# Reshaping an antibody against a bacterial methionine–tRNA ligase

This site on bacterial methionine–tRNA ligase poses a mixed chemical problem. A strongly acidic loop lies near hydrophobic side chains and several lysines, so an antibody must accommodate both kinds of charge while covering nonpolar surface. All structures and binding outcomes here are computed predictions, with no measurements behind them.

Target sequence: MISMIRELIEKNYIQCQNFDKLDMRVGQIIEAEKVEKSNKLLKIQVDLGFEKKQIVSCIAKSVRPQKLIGKKVIVVANLKPAKLMGIESQGMILACGEQDDDLEIPFIKDKEIGSIVS

Starting antibody Fv: VH: EVQLVESGGGLVKPGGSLRLSCAASGFIFSTKAMNWVRQAPGKGLEWVGRIGREKKGYPTDYAAPVKGRFTISRDDSKNTLYLQMNSLKSEDTAVYYCTTYRMIMYFIFKPFYWGQGTLVTVSS VL: QSVLTQPPSVSGAPGQRVTISCTGSSSNLGDDDQLYWYQQLPGTAPKLIIYGDNELPSGVPDRFSASKSGPSASLAITGLQAEDEADYYCQSIDIDDDDRMVFGTGTKVTVL

The predicted pose of the binder on its target:
């Protein structure tokens, strides 16, 4: 019946095909600045090679924008655009941590901009 | 998933003491500030106090009505939050909840998770 | 003085829209302070129905909505149903005080 589907939902499993829906790429940060009137948001311009994206990220308490410029990051490139404090965000930069003042950004060292991440 | 389970409530006489526990699971306990919130019968939600996370040195903060009488502590090795209540008054009669948030959706949102509560009754 | 002000009660007929105001200050309900709403049925723990100013947790019907502007916020319930009769609390976190929880005074919704 639907017993297997219910088990997957209860354990929060996804199938491999669902992961393939993500378009993750190496992007290089070309601009980064704090959002005016926000202590938590950065507005970031990212070059994916085949396009440039504006990303709004909640990493300002953990990372100074100057330290991001030139860095290569992992970008989820196919998220539906959304507005954060009225500013359009066209993707996501991966970060890890448990508190917004103690986040870490995984950086890519030696791969070309636009390279696939999987 | 995040689970918080309060225990240790019961009936106690004015001037007495009681220790509440909150068992936590489903997140990294040592990285989260933890809160106590209470609700007297027929009344609203009232923040009681908090204890900060390990990296901040476990700072505590209390609402004025409980300062000097209540002590919040935690044991990160046991994933347990505590509330020591001394010099109890009838006004302390309430359901006591522990609560904390977890960050979601690009670390933007901070939804709070609550335990079921434990009832403390202070009565002669 | 860390409390958010709500009306003590509001009422509406089934199918109507009701709104609940929540008013704070720039310090406890500022632009970066997130807003929450809880529904509390008699004899139960509070249930989170809004977080992040206007986000609905899974399972919360979309006839609940919220908005925030400056030190003021509002919860709206459209298509009011008998099951919506409950107490409702707003809550903020004060980002300048390490996300300290600040609760509203509570509003009783009565379905006529």
């Amino acid at each position: 019946m639907i017993s297997m589907i219910r088990e997957l939902i209860e354990k929060n499993y996804i199938q491999c095909q669902n992961f393939d829906k993500l378009d993750m790429r190496v992007g290089q940060i070309i601009e980064a600045e704090k959002v005016e009137k926000s202590n938590k948001l950065l507005k970031i311009q990212v070059d994916l090679g085949f396009e440039k994206k504006q990303i709004v990220s909640c990493i300002a308490k953990s990372v100074r924008p100057q330290k991001l410029i030139g860095k290569k990051v992992i970008v989820v490139a196919n998220l539906k655009p959304a507005k954060l404090m009225g500013i359009e965000s066209q993707g996501m930069i991966l970060a890890c941590g448990e508190q917004d003042d103690d986040l870490e950004i995984p950086f890519i060292k030696d791969k070309e901009i636009g390279s696939i991440v999987s | 998933e995040v689970q918080l389970v309060e225990s240790g409530g019961g009936l106690v006489k004015p001037g007495g003491s009681l220790r509440l526990s909150c068992a936590a699971s489903g997140f990294i306990f040592s990285t989260k500030a933890m809160n106590w919130v209470r609700q007297a019968p027929g009344k609203g939600l009232e923040w009681v106090g908090r204890i900060g996370r390990e990296k901040k040195g476990y700072p505590t903060d209390y609402a004025a009505p409980v300062k000097g009488r209540f002590t919040i502590s935690r044991d990160d090795s046991k994933n347990t939050l505590y509330l020591q209540m001394n010099s109890l008054k009838s006004e302390d009669t309430a359901v006591y909840y522990c609560t904390t948030y977890r960050m979601i959706m690009y670390f933007i949102f901070k939804p709070f998770y609550w335990g079921q509560g434990t009832l403390v009754t202070v009565s002669s | 003085q860390s409390v958010l002000t709500q009306p003590p009660s509001v009422s509406g007929a089934p199918g109507q829209r009701v709104t609940i105001s929540c008013t704070g200050s720039s310090s406890n309900l500022g632009d970066d302070d997130q807003l929450y709403w809880y529904q509390q049925l008699p004899g139960t723990a509070p249930k989170l129905i809004i977080y992040g100013d206007n986000e609905l947790p899974s399972g919360v019907p979309d006839r609940f909505s919220a908005s925030k502007s400056g030190p003021s916020a509002s919860l709206a319930i459209t298509g009011l149903q008998a099951e919506d009769e409950a107490d409702y609390y707003c809550q903020s976190i004060d980002i300048d005080d390490d996300d300290r929880m600040v609760f509203g005074t509570g509003t009783k919704v009565t379905v006529l």

Numbering runs sequentially along each chain. Antibody residues carry a VH or VL label, and unlabelled residues belong to the target.

## Step 1: VH I108R

VH Ile108, in CDR-H3, rested against the target's Cys58 and Leu84. For I108R, the model expected binding to rise above that of the starting design, and the substitution was kept.

The arginine lay against the same residues, so the contacts did not explain the gain. Its long aliphatic stem could plausibly do the isoleucine's packing work.

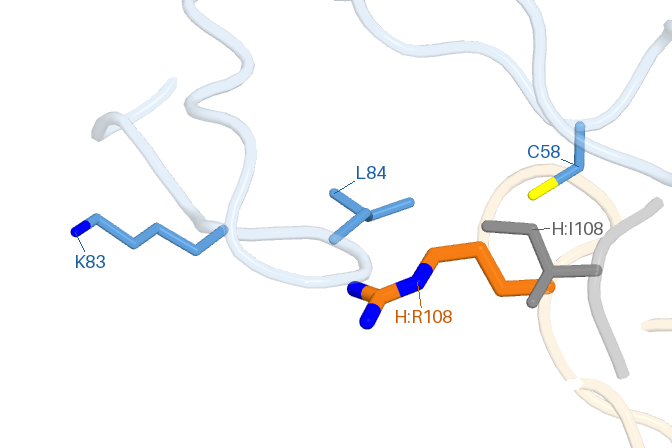
VH I108R beside Cys58, Lys83 and Leu84, with the old side chain in gray, the new one in orange and target residues in blue. In every panel, a dashed line is a polar contact in that particular model; the discussion ignores those that don't recur across predictions.

## Step 2: VH K32V

VH Lys32, in CDR-H1, hydrogen-bonded to the backbone of Glu98 and to Gln99. Put simply, K32V made the antibody stick less tightly in the prediction, and it was dropped.

Valine only grazed Gln99. The antibody shifted, and VH Phe107 left Ala95 and Cys96 for Gly97. A short nonpolar side chain cannot replace lysine's hydrogen bonds, which probably helped position the acidic loop.

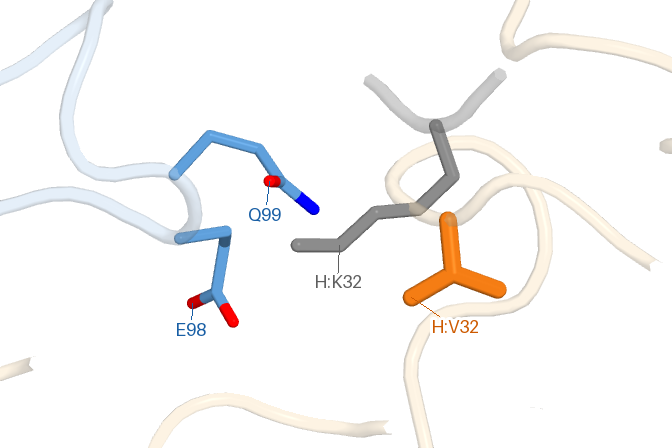
VH K32V near Glu98 and Gln99.

## Step 3: VH T31G + VH R53H

VH Thr31 touched Glu98, while VH Arg53, in CDR-H2, lay against Gln99 and formed a salt bridge with Asp101. With T31G + R53H in place, the target was predicted to be engaged better than by the best design so far. Both were carried forward.

Glycine made little contact, but histidine packed against Gln99, Asp101 and Asp102 and hydrogen-bonded to Asp101. The backbone of VH Ala33 also bonded to Gln99. A closer fit may have outweighed the lost salt bridging to Asp101, though neither substitution was tested alone.

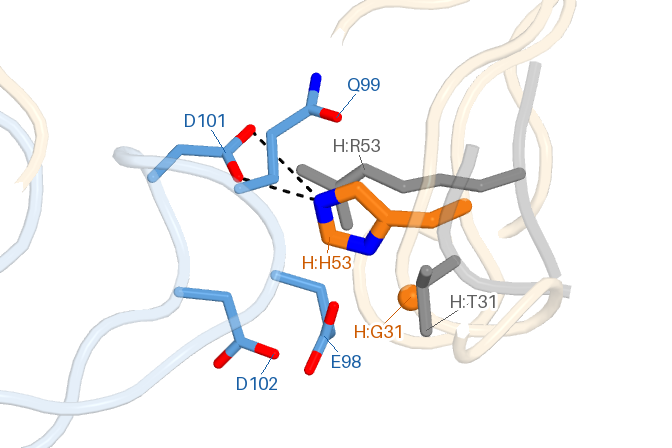
VH T31G + VH R53H with Glu98, Gln99, Asp101 and Asp102.

## Step 4: VH M103H + VL I95Q

VH Met103, in CDR-H3, lay along Glu98, Gln99 and Asp100. VL Ile95, in CDR-L3, leaned on Lys40 and Lys61. Following M103H + I95Q, the modelled antibody bound more weakly, and both were discarded.

The antibody moved on the target. Histidine touched Asp100 and Leu103, while the glutamine residue traded packing on the lysines for a backbone hydrogen bond to Asn39. Either loss of nonpolar contact could have been responsible.

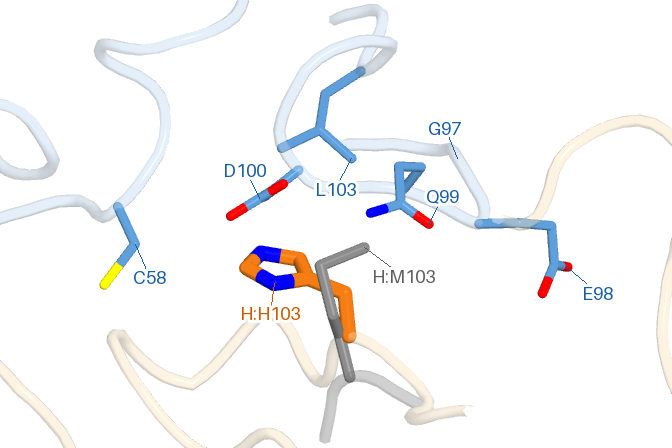
VH M103H near Glu98, Gln99, Asp100 and Leu103.

## Step 5: VH Y106R + VL D31E

VH Tyr106, in CDR-H3, sat against Met92, and VL Asp31, in CDR-L1, just brushed Met85. Y106R + D31E was expected to weaken binding, so the pair was not kept.

Arginine still met Met92, and the longer glutamate settled against Met85. Elsewhere, VH Ile28 lost its contact with Glu98. That may have mattered, but the local contacts offered no clear explanation.

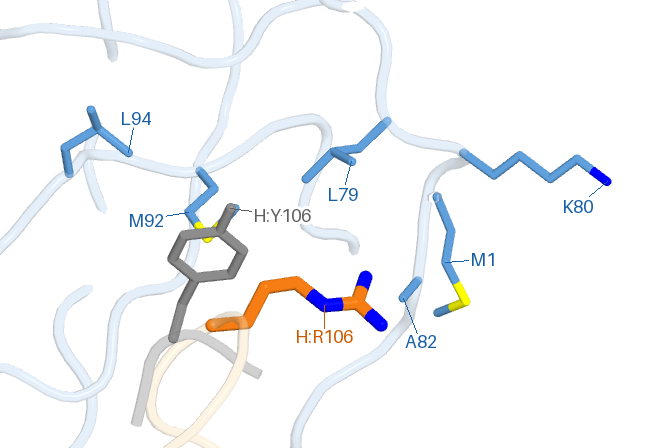
VH Y106R near Leu79, Met92 and Leu94.

## Step 6: VL D31E + VL D99N

VL Asp31 had little contact with Met85. VL Asp99, in CDR-L3, formed a salt bridge with Lys61 but sat near the like-charged Asp100. Predicted binding after D31E + D99N remained comparable, and the best design so far stood.

Glutamate again reached Met85, and asparagine hydrogen-bonded to both Lys61 and Asp100. Removing the charge gave up an attraction along with a repulsion, which may have cancelled out.

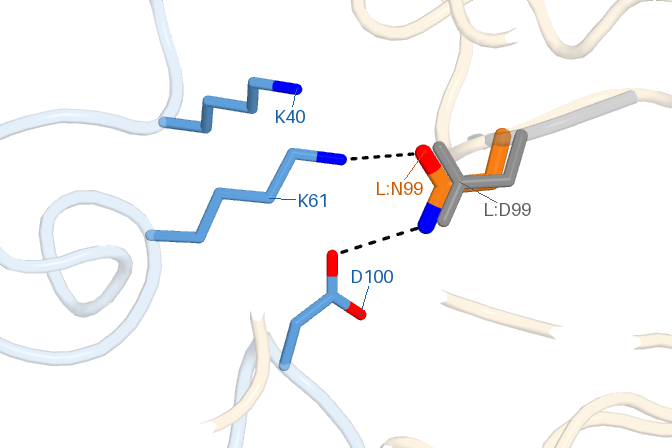
VL D99N with Lys40, Lys61 and Asp100.

## Step 7: VH K32V + VH M103L

VH Lys32 hydrogen-bonded to Glu98 and Gln99, and VH Met103 packed along Glu98 through Asp100. For K32V + M103L, the model expected binding to fall, and neither was retained.

Leucine kept methionine's partners, whereas valine merely rested on Gln99. The missing hydrogen bonds were a likely cause, as in step 2, although leucine could have contributed.

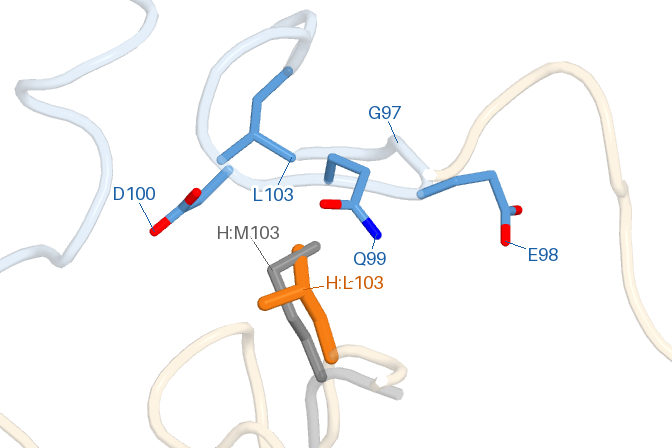
VH M103L beside Glu98, Gln99 and Asp100.

## Step 8: VH A33R + VL Q34E

VH Ala33, in CDR-H1, bonded to Gln99 through its backbone, and VL Gln34, in CDR-L1, skimmed Lys40. Put simply, A33R + Q34E made the antibody stick more tightly in the model, and the pair was adopted.

Arginine preserved the backbone bond, packed against Gln99 and formed salt bridges with Asp100 and Asp101. The glutamate made no lasting target contact. A positive group meeting neighbouring carboxylates was the likelier source of the gain, but the substitutions were never separated.

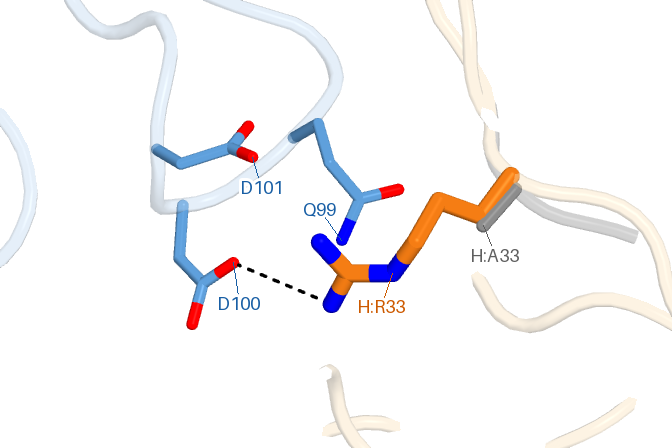
VH A33R with Gln99, Asp100 and Asp101.

## Step 9: VH K32V + VH Y106R

VH Lys32 still held Glu98 and Gln99. VH Tyr106 now lay against Ser57, Met92 and Ile93 and hydrogen-bonded to the Ile93 backbone. With K32V + Y106R in place, the target was predicted to be engaged worse than by the best design so far, which stayed unchanged.

Valine touched only Gln99, and the new arginine lay on Leu79 and Met92. VH Arg33 also lost its salt bridge to Asp100, suggesting that removing the lysine unsettled its neighbour.

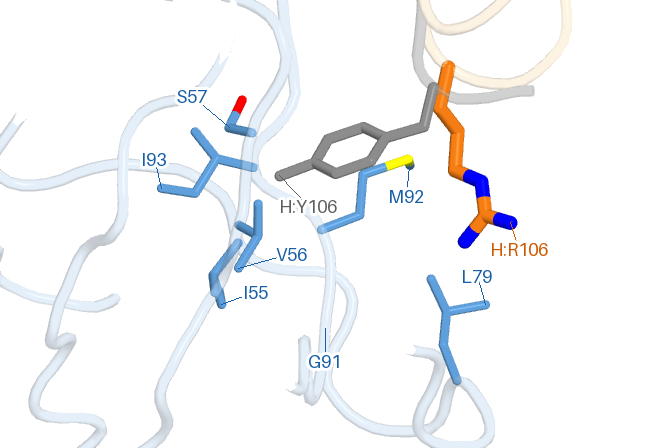
VH Y106R near Ser57, Leu79, Met92 and Ile93.

## Step 10: VH Y106R + VL D31E

The pair from step 5 returned on the updated design, where VH Tyr106 contacted Ser57, Met92 and Ile93 and VL Asp31 grazed Met85. Following Y106R + D31E, the modelled antibody bound about as strongly as before, and the pair was not adopted.

Arginine packed on Leu79 and Met92 and hydrogen-bonded to the Gly91 backbone, while glutamate met Met85. These contacts may have offset those lost. The contrast with step 5 suggested that the surrounding design mattered.

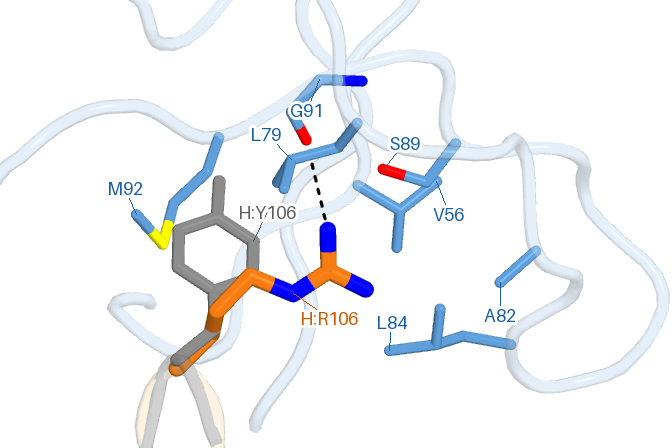
VH Y106R near Leu79, Gly91 and Met92.

## Step 11: VH K32V + VH M103L

This pair was also revisited, with VH Lys32 bonded to Glu98 and Gln99 and VH Met103 lying along the same loop. K32V + M103L was expected to weaken binding and was again set aside.

Leucine retained the packing, but valine offered no hydrogen bonds, and VH His53 and VH Tyr101 each lost an interaction with Gln99. Having VH Arg33 next door apparently did not compensate.

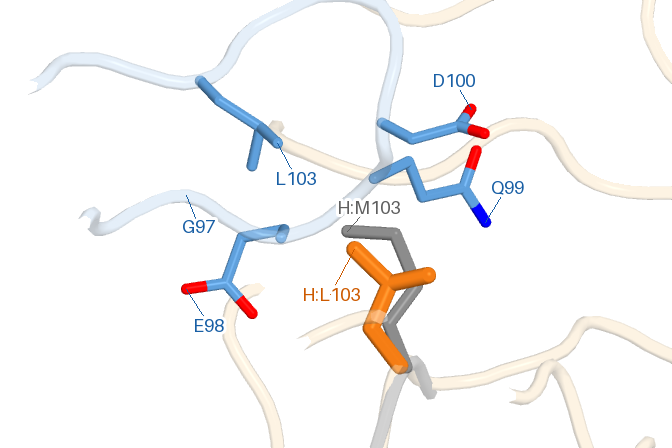
VH M103L with Glu98, Gln99, Asp100 and Leu103.

## Step 12: VH I28H

VH Ile28, in CDR-H1, rested against Glu98. Predicted binding after I28H deteriorated sharply, and the isoleucine stayed.

Histidine scarcely reached Glu98, and CDR-H3 rearranged its contacts: VH Tyr106 left Ser57 and Met92 for Ile59 and Ala95, while VH Phe107 lost Ala95. The local change hardly explained so large a drop, so the isoleucine may also have supported the arrangement of the loops.

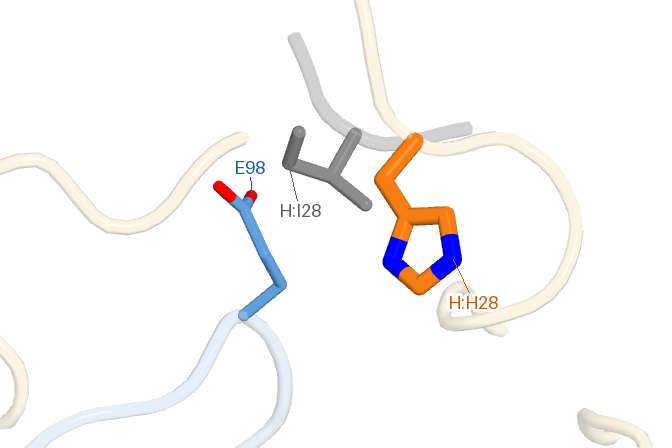
VH I28H beside Glu98.

## Step 13: VH M103L + VH Y106R

VH Met103 covered Glu98, Gln99 and Asp100, while VH Tyr106 contacted Ser57, Met92 and Ile93. For M103L + Y106R, the model expected binding to fall, and both were dropped.

Leucine lost Glu98, and arginine lay on Leu79 and Met92 without tyrosine's bond to Ile93. Since a design with this arginine had held level in step 10, the branched leucine may have fitted less well than flexible methionine.

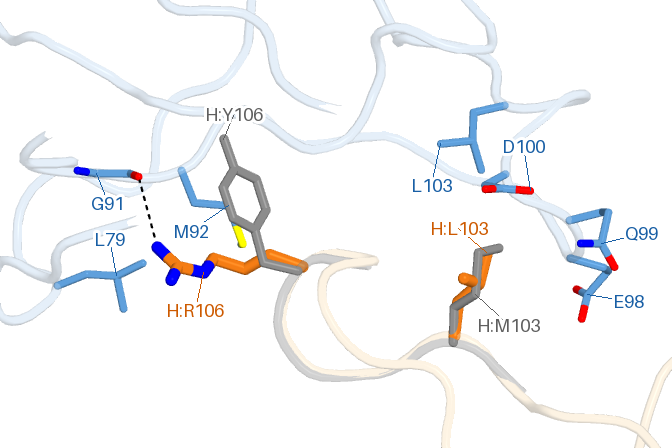
VH M103L + VH Y106R with Leu79, Met92, Glu98, Gln99 and Asp100.

## Step 14: VH Y106R

Here only VH Tyr106 was replaced, the residue that packed on Ser57, Met92 and Ile93 and bonded to the Ile93 backbone. Put simply, Y106R left the antibody sticking about as tightly as before in the prediction, and tyrosine was retained.

Arginine again lay on Leu79 and Met92, and VH Arg102 lost its salt bridge to Glu98. The arginine's stem seemed an adequate stand-in for the ring. This pointed to K32V and M103L, alone or in combination with Y106R, as the liabilities in steps 9 and 13.

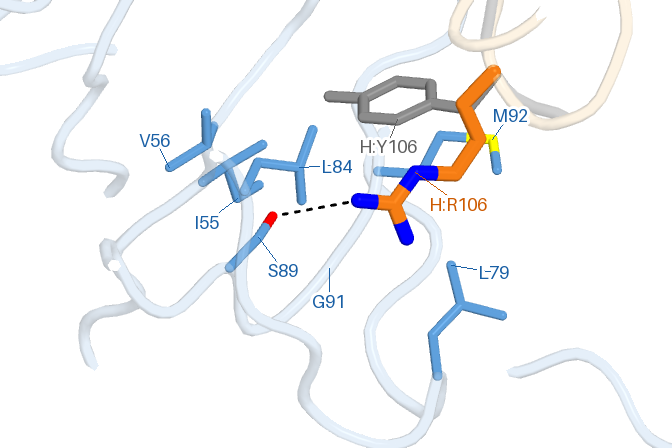
VH Y106R near Leu79, Gly91 and Met92.

## The resulting design

The best design came from step 8 and carried VH T31G + A33R + R53H + I108R with VL Q34E. It was predicted to bind far better than the starting antibody, although confidence in its modelled interface was only moderate.

Final sequence: VH: EVQLVESGGGLVKPGGSLRLSCAASGFIFSGKRMNWVRQAPGKGLEWVGRIGHEKKGYPTDYAAPVKGRFTISRDDSKNTLYLQMNSLKSEDTAVYYCTTYRMIMYFRFKPFYWGQGTLVTVSS VL: QSVLTQPPSVSGAPGQRVTISCTGSSSNLGDDDELYWYQQLPGTAPKLIIYGDNELPSGVPDRFSASKSGPSASLAITGLQAEDEADYYCQSIDIDDDDRMVFGTGTKVTVL

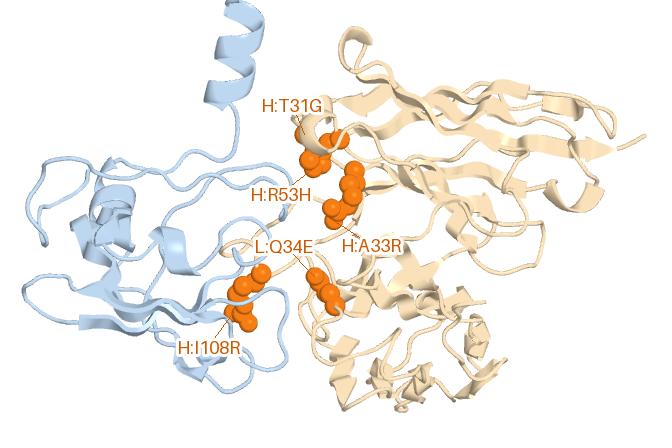
The final complex, with the target in pale blue, the antibody in pale orange and side chains that differ from the start as orange spheres.

## What this target wants from a binder

The predictions favored hydrogen-bond donors and positive charges around the loop from Glu98 to Asp102. VH Lys32 bonded to Glu98 and Gln99, VH Arg33 paired with Asp100 and Asp101, and VH Arg102 and VH Lys110 added salt bridges. Fit appeared to matter too, since the design with histidine at VH 53 and glycine at VH 31 was preferred despite giving up an arginine. VH Ile28 and VH Met103 supplied nonpolar packing along the same loop.

On the hydrophobic surface, the model favored large side chains able to pack: tyrosine at VH 106 against Met92, with arginine tolerated in the final design, phenylalanine at VH 107 against Ala95, Cys96 and Leu103, and arginine at VH 108 against Cys58 and Leu84. VL Asp32 and VL Ile95 covered the edge formed by Ser38, Asn39, Lys40 and Lys61.

The predictions argued most clearly against histidine at VH 28 and valine at VH 32. Replacing VH Met103 or VL Ile95 also looked unfavorable, though those substitutions were only tested alongside others.